# A nanobody interface on a BrnT family toxin

The target is a BrnT family toxin from *Rhizobium*, possibly a single domain of the full protein. Its binding site spans several strands and adjoining loops, where hydrophobic side chains lie among charged ones.

Target sequence: MKIGGFDWDNGNWPKCGKHGLSKSQIESIFDGDVRVLDDSSDRDEEHRYRGIGKDGDDRYTFIVFCLRRKNRLTLLRPVSARYMHAKEVRHLEQQKA

Starting nanobody (VHH): EVQLVESGGGVVQPGGSLRLSCAASGSTDNILAMAWYRQAPGKQRELVALIIGERSFSSADSVKGRFTISRVNAKDTVYLQMNSLRPEDTALYYCYMRLYRDGEQLQYWGQGTLVTVSS

In silico complex, binder last:
Amino acid sequence: MKIGGFDWDNGNWPKCGKHGLSKSQIESIFDGDVRVLDDSSDRDEEHRYRGIGKDGDDRYTFIVFCLRRKNRLTLLRPVSARYMHAKEVRHLEQQKA
Amino acid sequence: EVQLVESGGGVVQPGGSLRLSCAASGSTDNILAMAWYRQAPGKQRELVALIIGERSFSSADSVKGRFTISRVNAKDTVYLQMNSLRPEDTALYYCYMRLYRDGEQLQYWGQGTLVTVSS
Repeated sequence: MKIGGFDWDNGNWPKCGKHGLSKSQIESIFDGDVRVLDDSSDRDEEHRYRGIGKDGDDRYTFIVFCLRRKNRLTLLRPVSARYMHAKEVRHLEQQKA
Repeated sequence: EVQLVESGGGVVQPGGSLRLSCAASGSTDNILAMAWYRQAPGKQRELVALIIGERSFSSADSVKGRFTISRVNAKDTVYLQMNSLRPEDTALYYCYMRLYRDGEQLQYWGQGTLVTVSS
């Protein structure tokens, strides 16, 4: 990972893990290819990104994250993460064909 | 104040390639992210590619495997390499920057550079 790391505090954890992913599983998503979807939340506050990626066990996930600046480093701040439902995975894989 | 200047757009045949450039000038300390967006006539503006630090991301489906964002180290210049161009890639391409200043995140947009892919 060439970013400065991840930003975790009481504001996003354990909330980000409520759908069953651990911190390490969430972080592992960013070890692979993450495709970013446009996020319509374009306010003066934190800009959020939606992504599709896979965890360390090759399972498809949706992740929402934003960016934080600490000690001159840019950190990824996960906001929510969940595994994709079987129907969603089938739809995604049909688009690849 | 920050100014973003895009270049590299033009007319190209299907299957061709273009490389877009975006140069940032002004007070560009504390860059959080740089990106390329595009807007085709009659469509909503969409994210094409994003770079955070040295880590790049592509959009989910529309440009899969064909477009690559990159950044020159120690410079505030970002590129979009566009390969295997298709007519549906015709759009106005915008450079985007988000930076942190005085406790706030600020965003800047370029004027856009036109890419036309025609047979």

Residues are numbered sequentially along each chain, not by an antibody scheme. All structures and outcomes are computed, and none has been tested experimentally. Each round applies one or more swaps to the baseline, the best design so far.

## CDR1 and the surrounding surface

The first round changes binder isoleucine 31 to glutamate and leucine 32 to tyrosine, and predicted binding is reduced. Leu32 rests against target Arg69, whereas the tyrosine lies on target Leu67 and Thr74. Position 31 stays marginal, and binder Gln105 moves its hydrogen bond from the backbone of target Leu67 to that of Glu45.

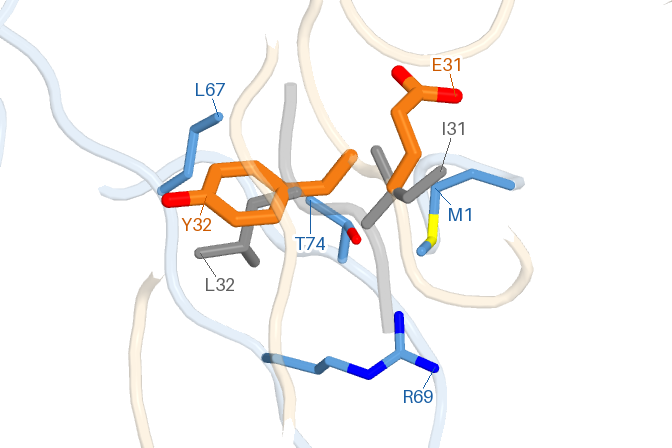
Leucine 32 to tyrosine and isoleucine 31 to glutamate, with old side chains gray, new ones orange, and target Met1, Leu67, Arg69 and Thr74 blue. The close-ups each come from a single predicted structure, whose polar contacts are dashed; only those that persist from model to model count as bonds in the text.

Swapping serine 59 to leucine and tyrosine 96 to leucine is predicted to be neutral. Both original residues only graze the target, which may explain the tolerance. Leu59 still brushes target Arg35, while Leu96 makes no lasting contact.

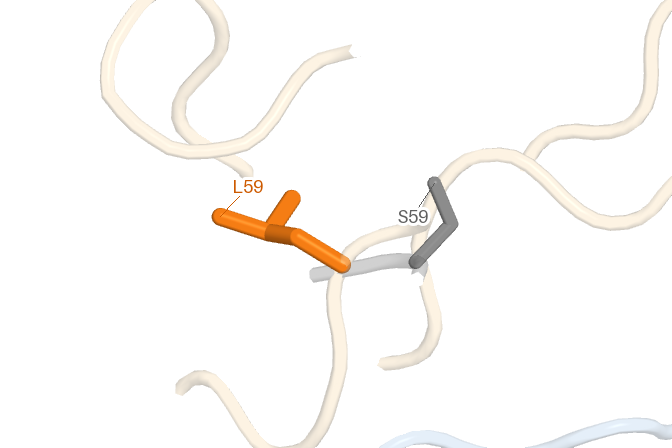
Serine 59 to leucine, with the old binder superimposed on the new pose.

Changing leucine 32 to phenylalanine and leucine 50 to phenylalanine is strongly disfavored by the calculation. The leucines lie against target Arg69 and Tyr49, respectively. Rings may be too bulky here, but the variant cannot be placed reliably enough to tell.

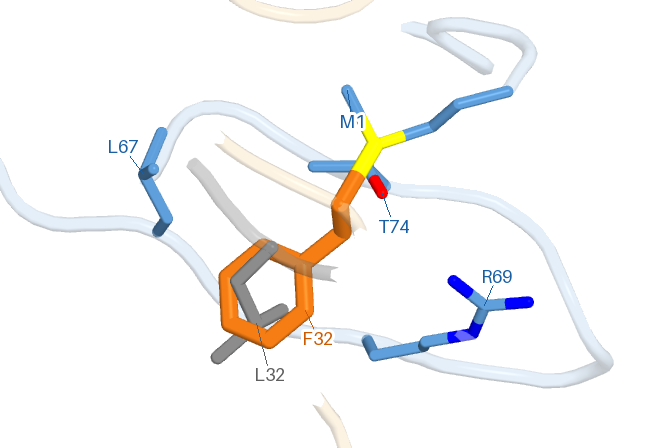
Leucine 32 to phenylalanine beside target Met1, Leu67, Arg69 and Thr74.

With asparagine 30 to glutamate, alanine 33 to tryptophan and serine 59 to tryptophan, computed binding goes down sharply. In the baseline, Asn30 hydrogen-bonds to target Arg69, and the two small residues make only glancing contact. No dependable pose emerges, so crowding by the tryptophans remains a conjecture.

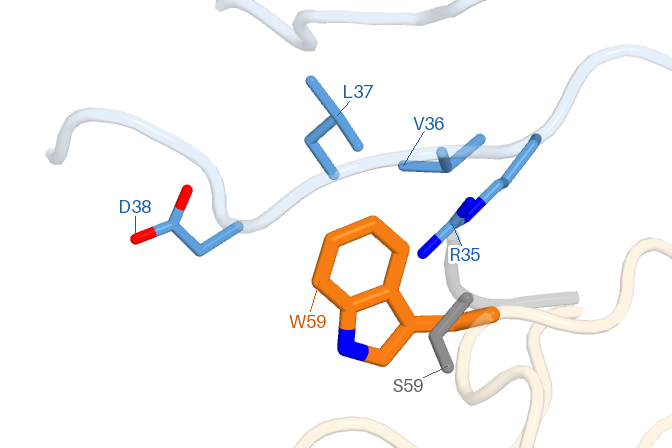
Serine 59 to tryptophan near target Arg35, Val36, Leu37 and Asp38.

Leucine 32 to tyrosine, now alone, is predicted to be deleterious. Its placement is uncertain, but every variant with a ring at this position has fared worse, suggesting that the space beside target Arg69 suits an aliphatic side chain.

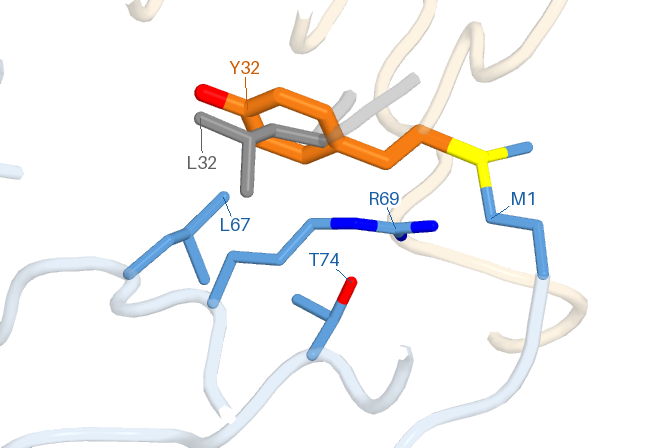
Leucine 32 to tyrosine among target Met1, Leu67, Arg69 and Thr74.

The next round swaps asparagine 30 to aspartate and isoleucine 31 to valine, and predicted binding is unchanged. A salt bridge replaces the hydrogen bond from position 30 to target Arg69, while Val31 stays peripheral. The cost of stripping water from the charges may offset their attraction.

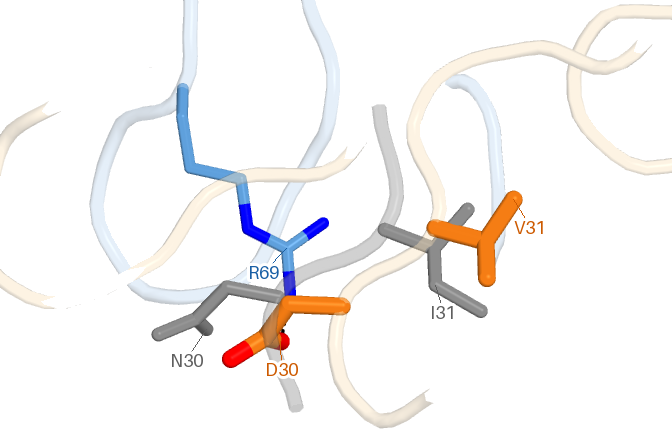
Asparagine 30 to aspartate and isoleucine 31 to valine, with target Arg69.

## Around target Val36 and His47

Serine 58 to asparagine is predicted to be neutral. Either residue hydrogen-bonds to target Val36 backbone to backbone, an interaction that needs no particular side chain. Elsewhere, binder Tyr37 gains a hydrogen bond to target Asp38 as binder Ala60 loses its own to Val36.

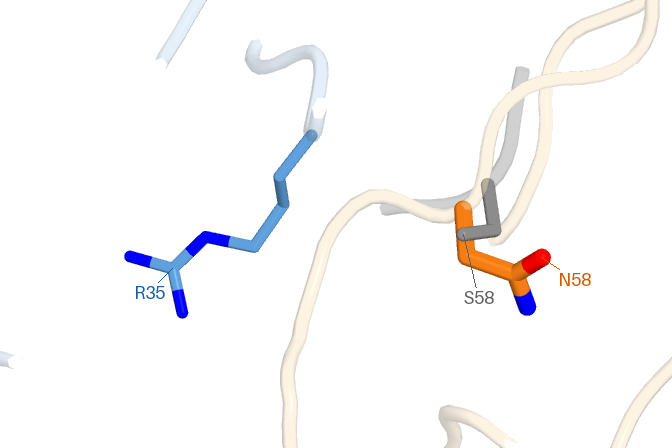
Serine 58 to asparagine next to target Arg35.

Arginine 98 to lysine also leaves predicted binding unchanged. Both side chains lie against target His47 and hydrogen-bond to it, so either long, basic residue appears to serve.

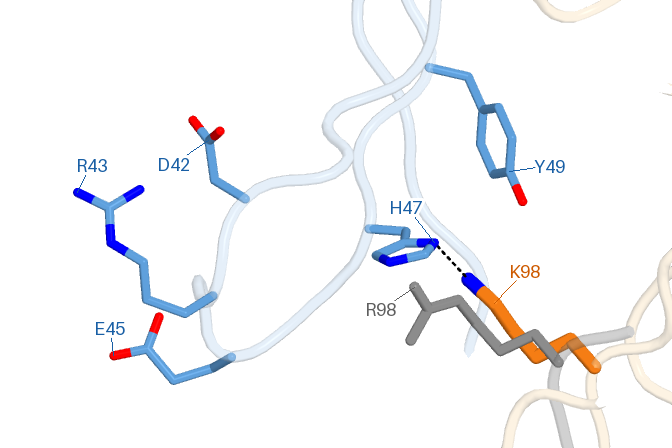
Arginine 98 to lysine, with target Glu45, His47 and Tyr49 among its neighbors.

Combining asparagine 30 to leucine, phenylalanine 57 to alanine and tyrosine 96 to phenylalanine is predicted to be highly deleterious. The modelled complex is unreliable, and no single cause can be assigned. Leucine cannot reproduce a side-chain hydrogen bond to target Arg69, however, and alanine lacks the ring that covers target Val34 and Val36. The starting design remains the baseline.

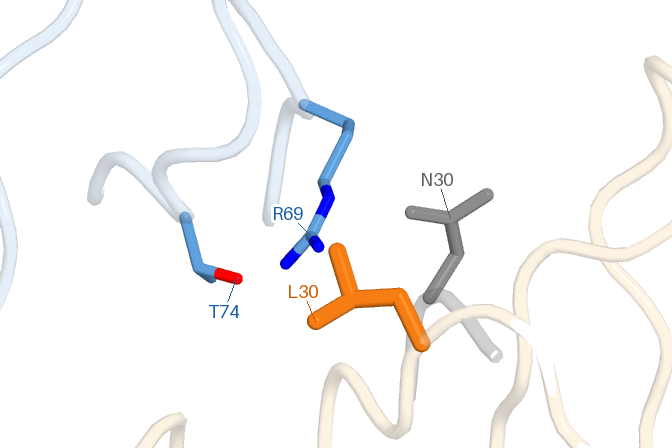
Asparagine 30 to leucine near target Arg69 and Thr74, with the variant superimposed on the earlier pose.

## CDR2 and the target strands

When alanine 33 to serine is paired with glycine 53 to glutamate, computed binding goes up. Ser33, like the alanine, only skims target Tyr49 and Leu67. Glycine had no stable contact, whereas Glu53 forms a salt bridge with target Arg69, hydrogen-bonds to Thr74 and lies against Lys2. An acid suits these basic surroundings and is the likelier contributor, though it is not tested alone. Both swaps enter the baseline.

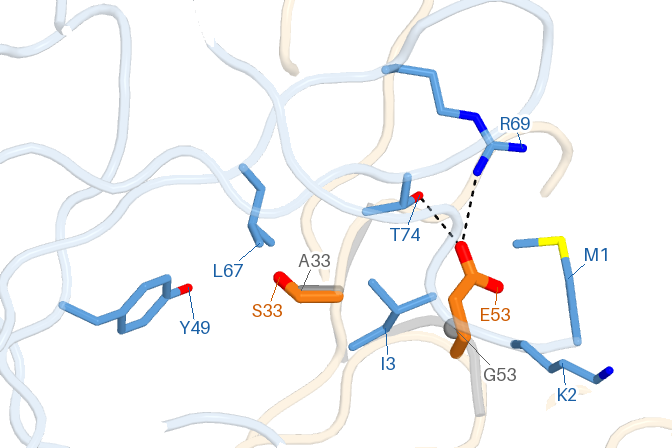
Glycine 53 to glutamate and alanine 33 to serine, with target Lys2, Tyr49, Leu67, Arg69 and Thr74.

Changing isoleucine 52 to serine and arginine 55 to tryptophan greatly reduces predicted binding. In the baseline, Ile52 sits on target Leu67 and Thr74, while Arg55 touches target Ile3 and hydrogen-bonds to the backbone of Phe30 and Gly32. The variant has no trustworthy pose, plausibly because serine gives up hydrophobic surface and tryptophan cannot match arginine as a hydrogen-bond donor.

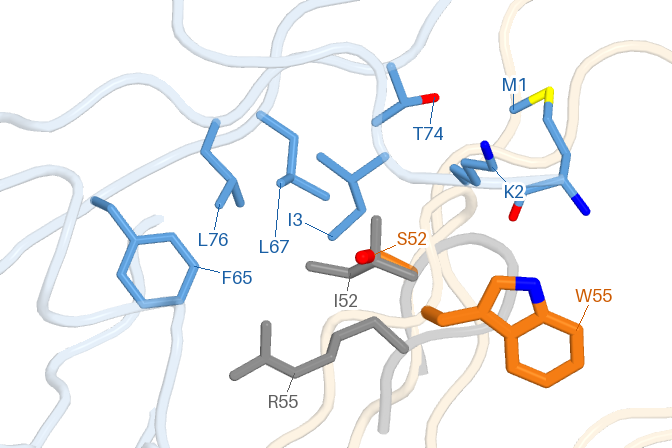
Arginine 55 to tryptophan and isoleucine 52 to serine, overlaid on the earlier pose near target Ile3, Leu67, Thr74 and Leu76.

Serine 58 to leucine is predicted to be beneficial and is carried forward. The backbone hydrogen bond to target Val36 persists, so local contacts do not explain the gain. Farther away, the backbones of binder Ile31 and Leu32 gain hydrogen bonds to target Thr74, and binder Asn30 loses its bond to Arg69.

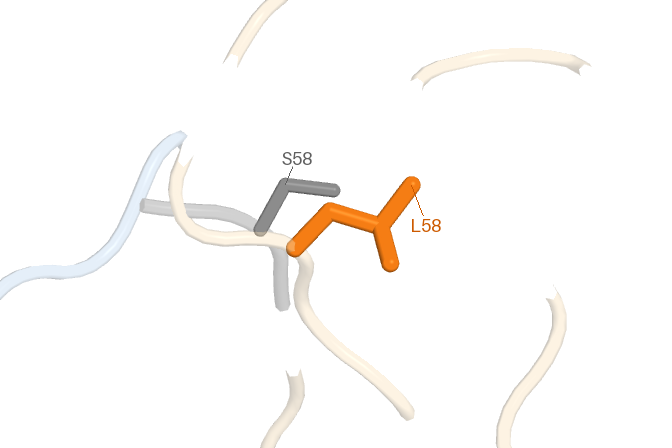
Serine 58 to leucine, with no target residue near enough to draw.

The combination of phenylalanine 57 to asparagine, serine 59 to proline and tyrosine 96 to isoleucine is disfavored by the calculation. Phe57 covers target Phe30, Val34 and Val36, while Asn57 makes no persistent contact. Pro59 stays beside target Arg35 and Val36, and position 96 loses only a faint contact with His47. Removing the ring from its hydrophobic patch is the most plausible cause.

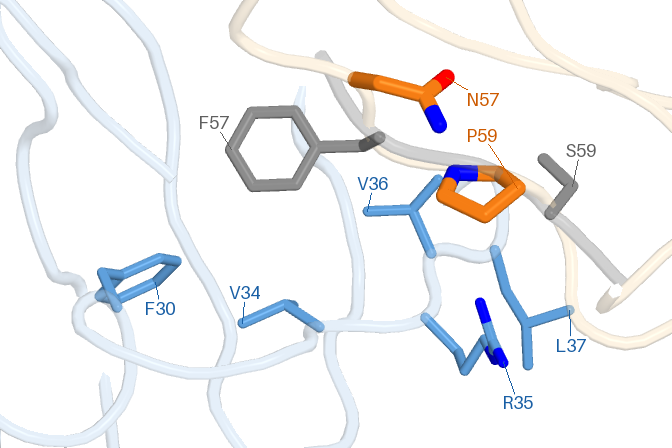
Serine 59 to proline and phenylalanine 57 to asparagine, with target Phe30, Val34, Arg35 and Val36.

## The surface between target Ile3 and Arg69

With leucine 32 to isoleucine, isoleucine 52 to phenylalanine and tyrosine 100 to phenylalanine, predicted binding is improved. Phe52 retains the contacts with target Leu67 and Thr74 and also reaches Ile3 and Leu76, probably filling this hydrophobic surface more completely. Ile32 keeps most of the leucine's contacts, and Phe100 still leans on target Arg69. Binder Asp29 also gains a salt bridge to target Arg72. All three swaps join the baseline, their separate contributions unresolved.

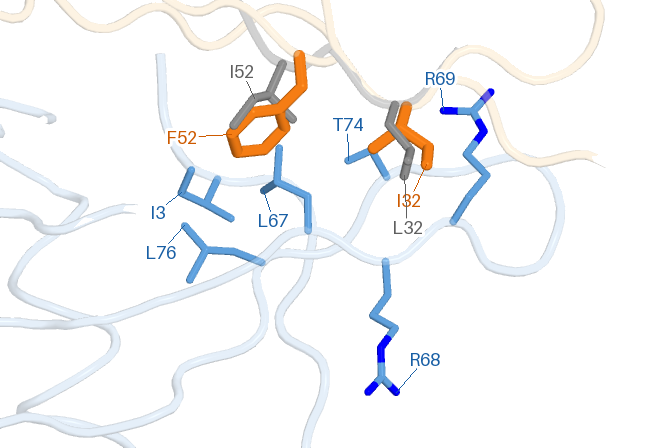
Isoleucine 52 to phenylalanine and leucine 32 to isoleucine, with target Ile3, Leu67, Arg69, Thr74 and Leu76.

Swapping glutamate 53 to glycine and glutamine 107 to serine lowers computed binding. Glycine forfeits the salt bridge to target Arg69 and the hydrogen bonding to Thr74. Neither residue at position 107 engages the target, which strengthens the inference that Glu53 matters.

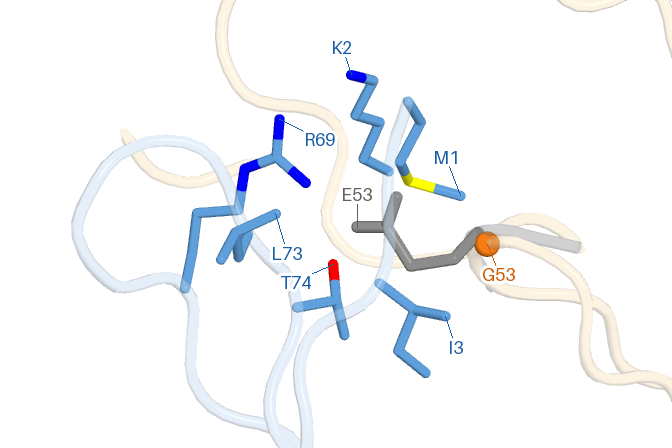
Glutamate 53 to glycine near target Lys2, Arg69, Leu73 and Thr74.

Asparagine 30 to aspartate together with arginine 55 to threonine is predicted to be deleterious. Asp30 again pairs with target Arg69. Arg55 hydrogen-bonds to the target backbone at Met1, Phe30 and Gly32, whereas Thr55 bonds through its own backbone to Lys2, and the pose shifts. Since Asp30 was tolerated earlier, the loss of arginine's reach is the likelier explanation.

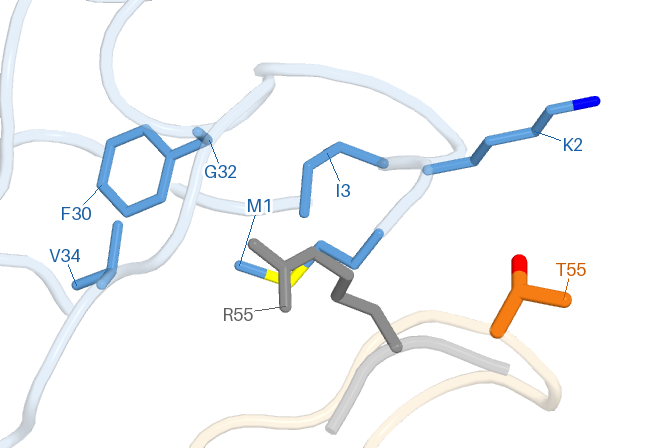
Arginine 55 to threonine, with target Met1, Lys2, Ile3, Phe30 and Gly32.

A round combining phenylalanine 52 to leucine, glutamate 53 to arginine and arginine 98 to glutamate is strongly disfavored by the calculation. Without a credible pose, the reasons are tentative. Leucine offers less hydrophobic surface, Arg53 would face the like charge of target Arg69, and Glu98 would put an acid beside target His47, near Glu45.

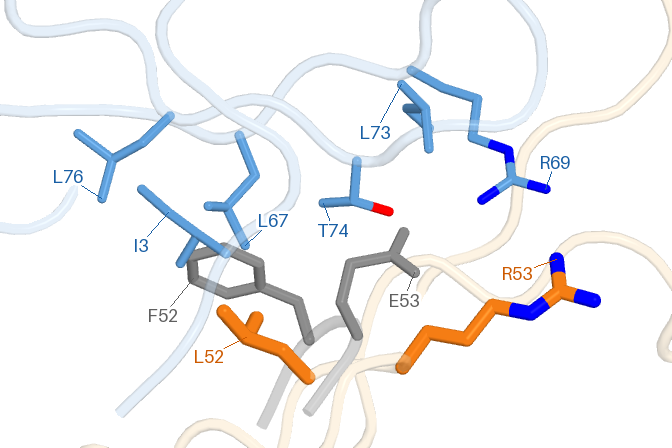
Glutamate 53 to arginine and phenylalanine 52 to leucine, with target Ile3, Leu67, Arg69, Thr74 and Leu76.

## The backbone pairing at target Val36

Changing leucine 58 to histidine reduces predicted binding. The backbone bond to target Val36 survives, but binder Phe52 and Arg55 both lose contact with target Ile3. Every residue tried at position 58 keeps that bond, so the side chain probably acts indirectly, perhaps through the seating of CDR2.

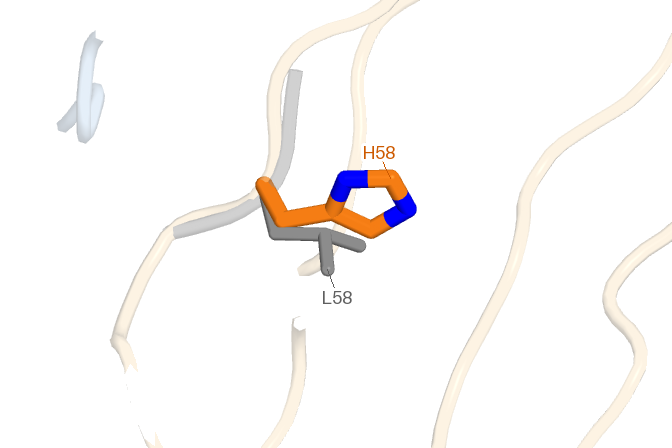
Leucine 58 to histidine, with no target residue within drawing range.

## What the target asks of a binder

The best design carries leucine 32 to isoleucine, alanine 33 to serine, isoleucine 52 to phenylalanine, glycine 53 to glutamate, serine 58 to leucine and tyrosine 100 to phenylalanine. Its predicted binding is greatly improved over the start, and its interface is modelled with confidence.

Final sequence: EVQLVESGGGVVQPGGSLRLSCAASGSTDNIISMAWYRQAPGKQRELVALIFEERSFLSADSVKGRFTISRVNAKDTVYLQMNSLRPEDTALYYCYMRLFRDGEQLQYWGQGTLVTVSS

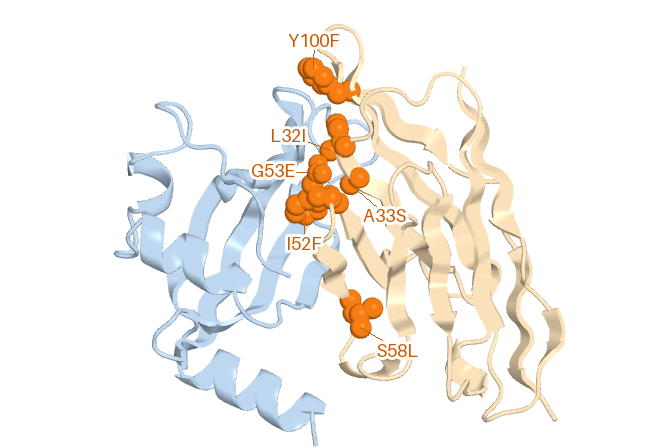
The final complex, with the target pale blue, the binder pale orange and the side chains that differ from the start as orange spheres.

The predictions favor an interface carried largely by CDR2, although much of the evidence comes from combined swaps. They favor phenylalanine at binder position 52, over target Ile3, Leu67 and Leu76, and at 57, over Phe30, Val34 and Val36. Between these, glutamate at 53 complements target Arg69 and Thr74, and arginine at 55 reaches the target backbone. Position 58 pairs with target Val36 through its main chain, with leucine the best side chain tried. Outside CDR2, the calculations prefer an aliphatic residue at 32 and accept asparagine or aspartate at 30, arginine or lysine at 98, and tyrosine or phenylalanine at 100.

The predictions argue against tyrosine at 32 and histidine at 58, each tested alone. Less directly, they disfavor phenylalanine at 32 or 50, small or polar replacements at 52 and 57, loss of the arginine at 55, and removal or reversal of the negative charge at 53.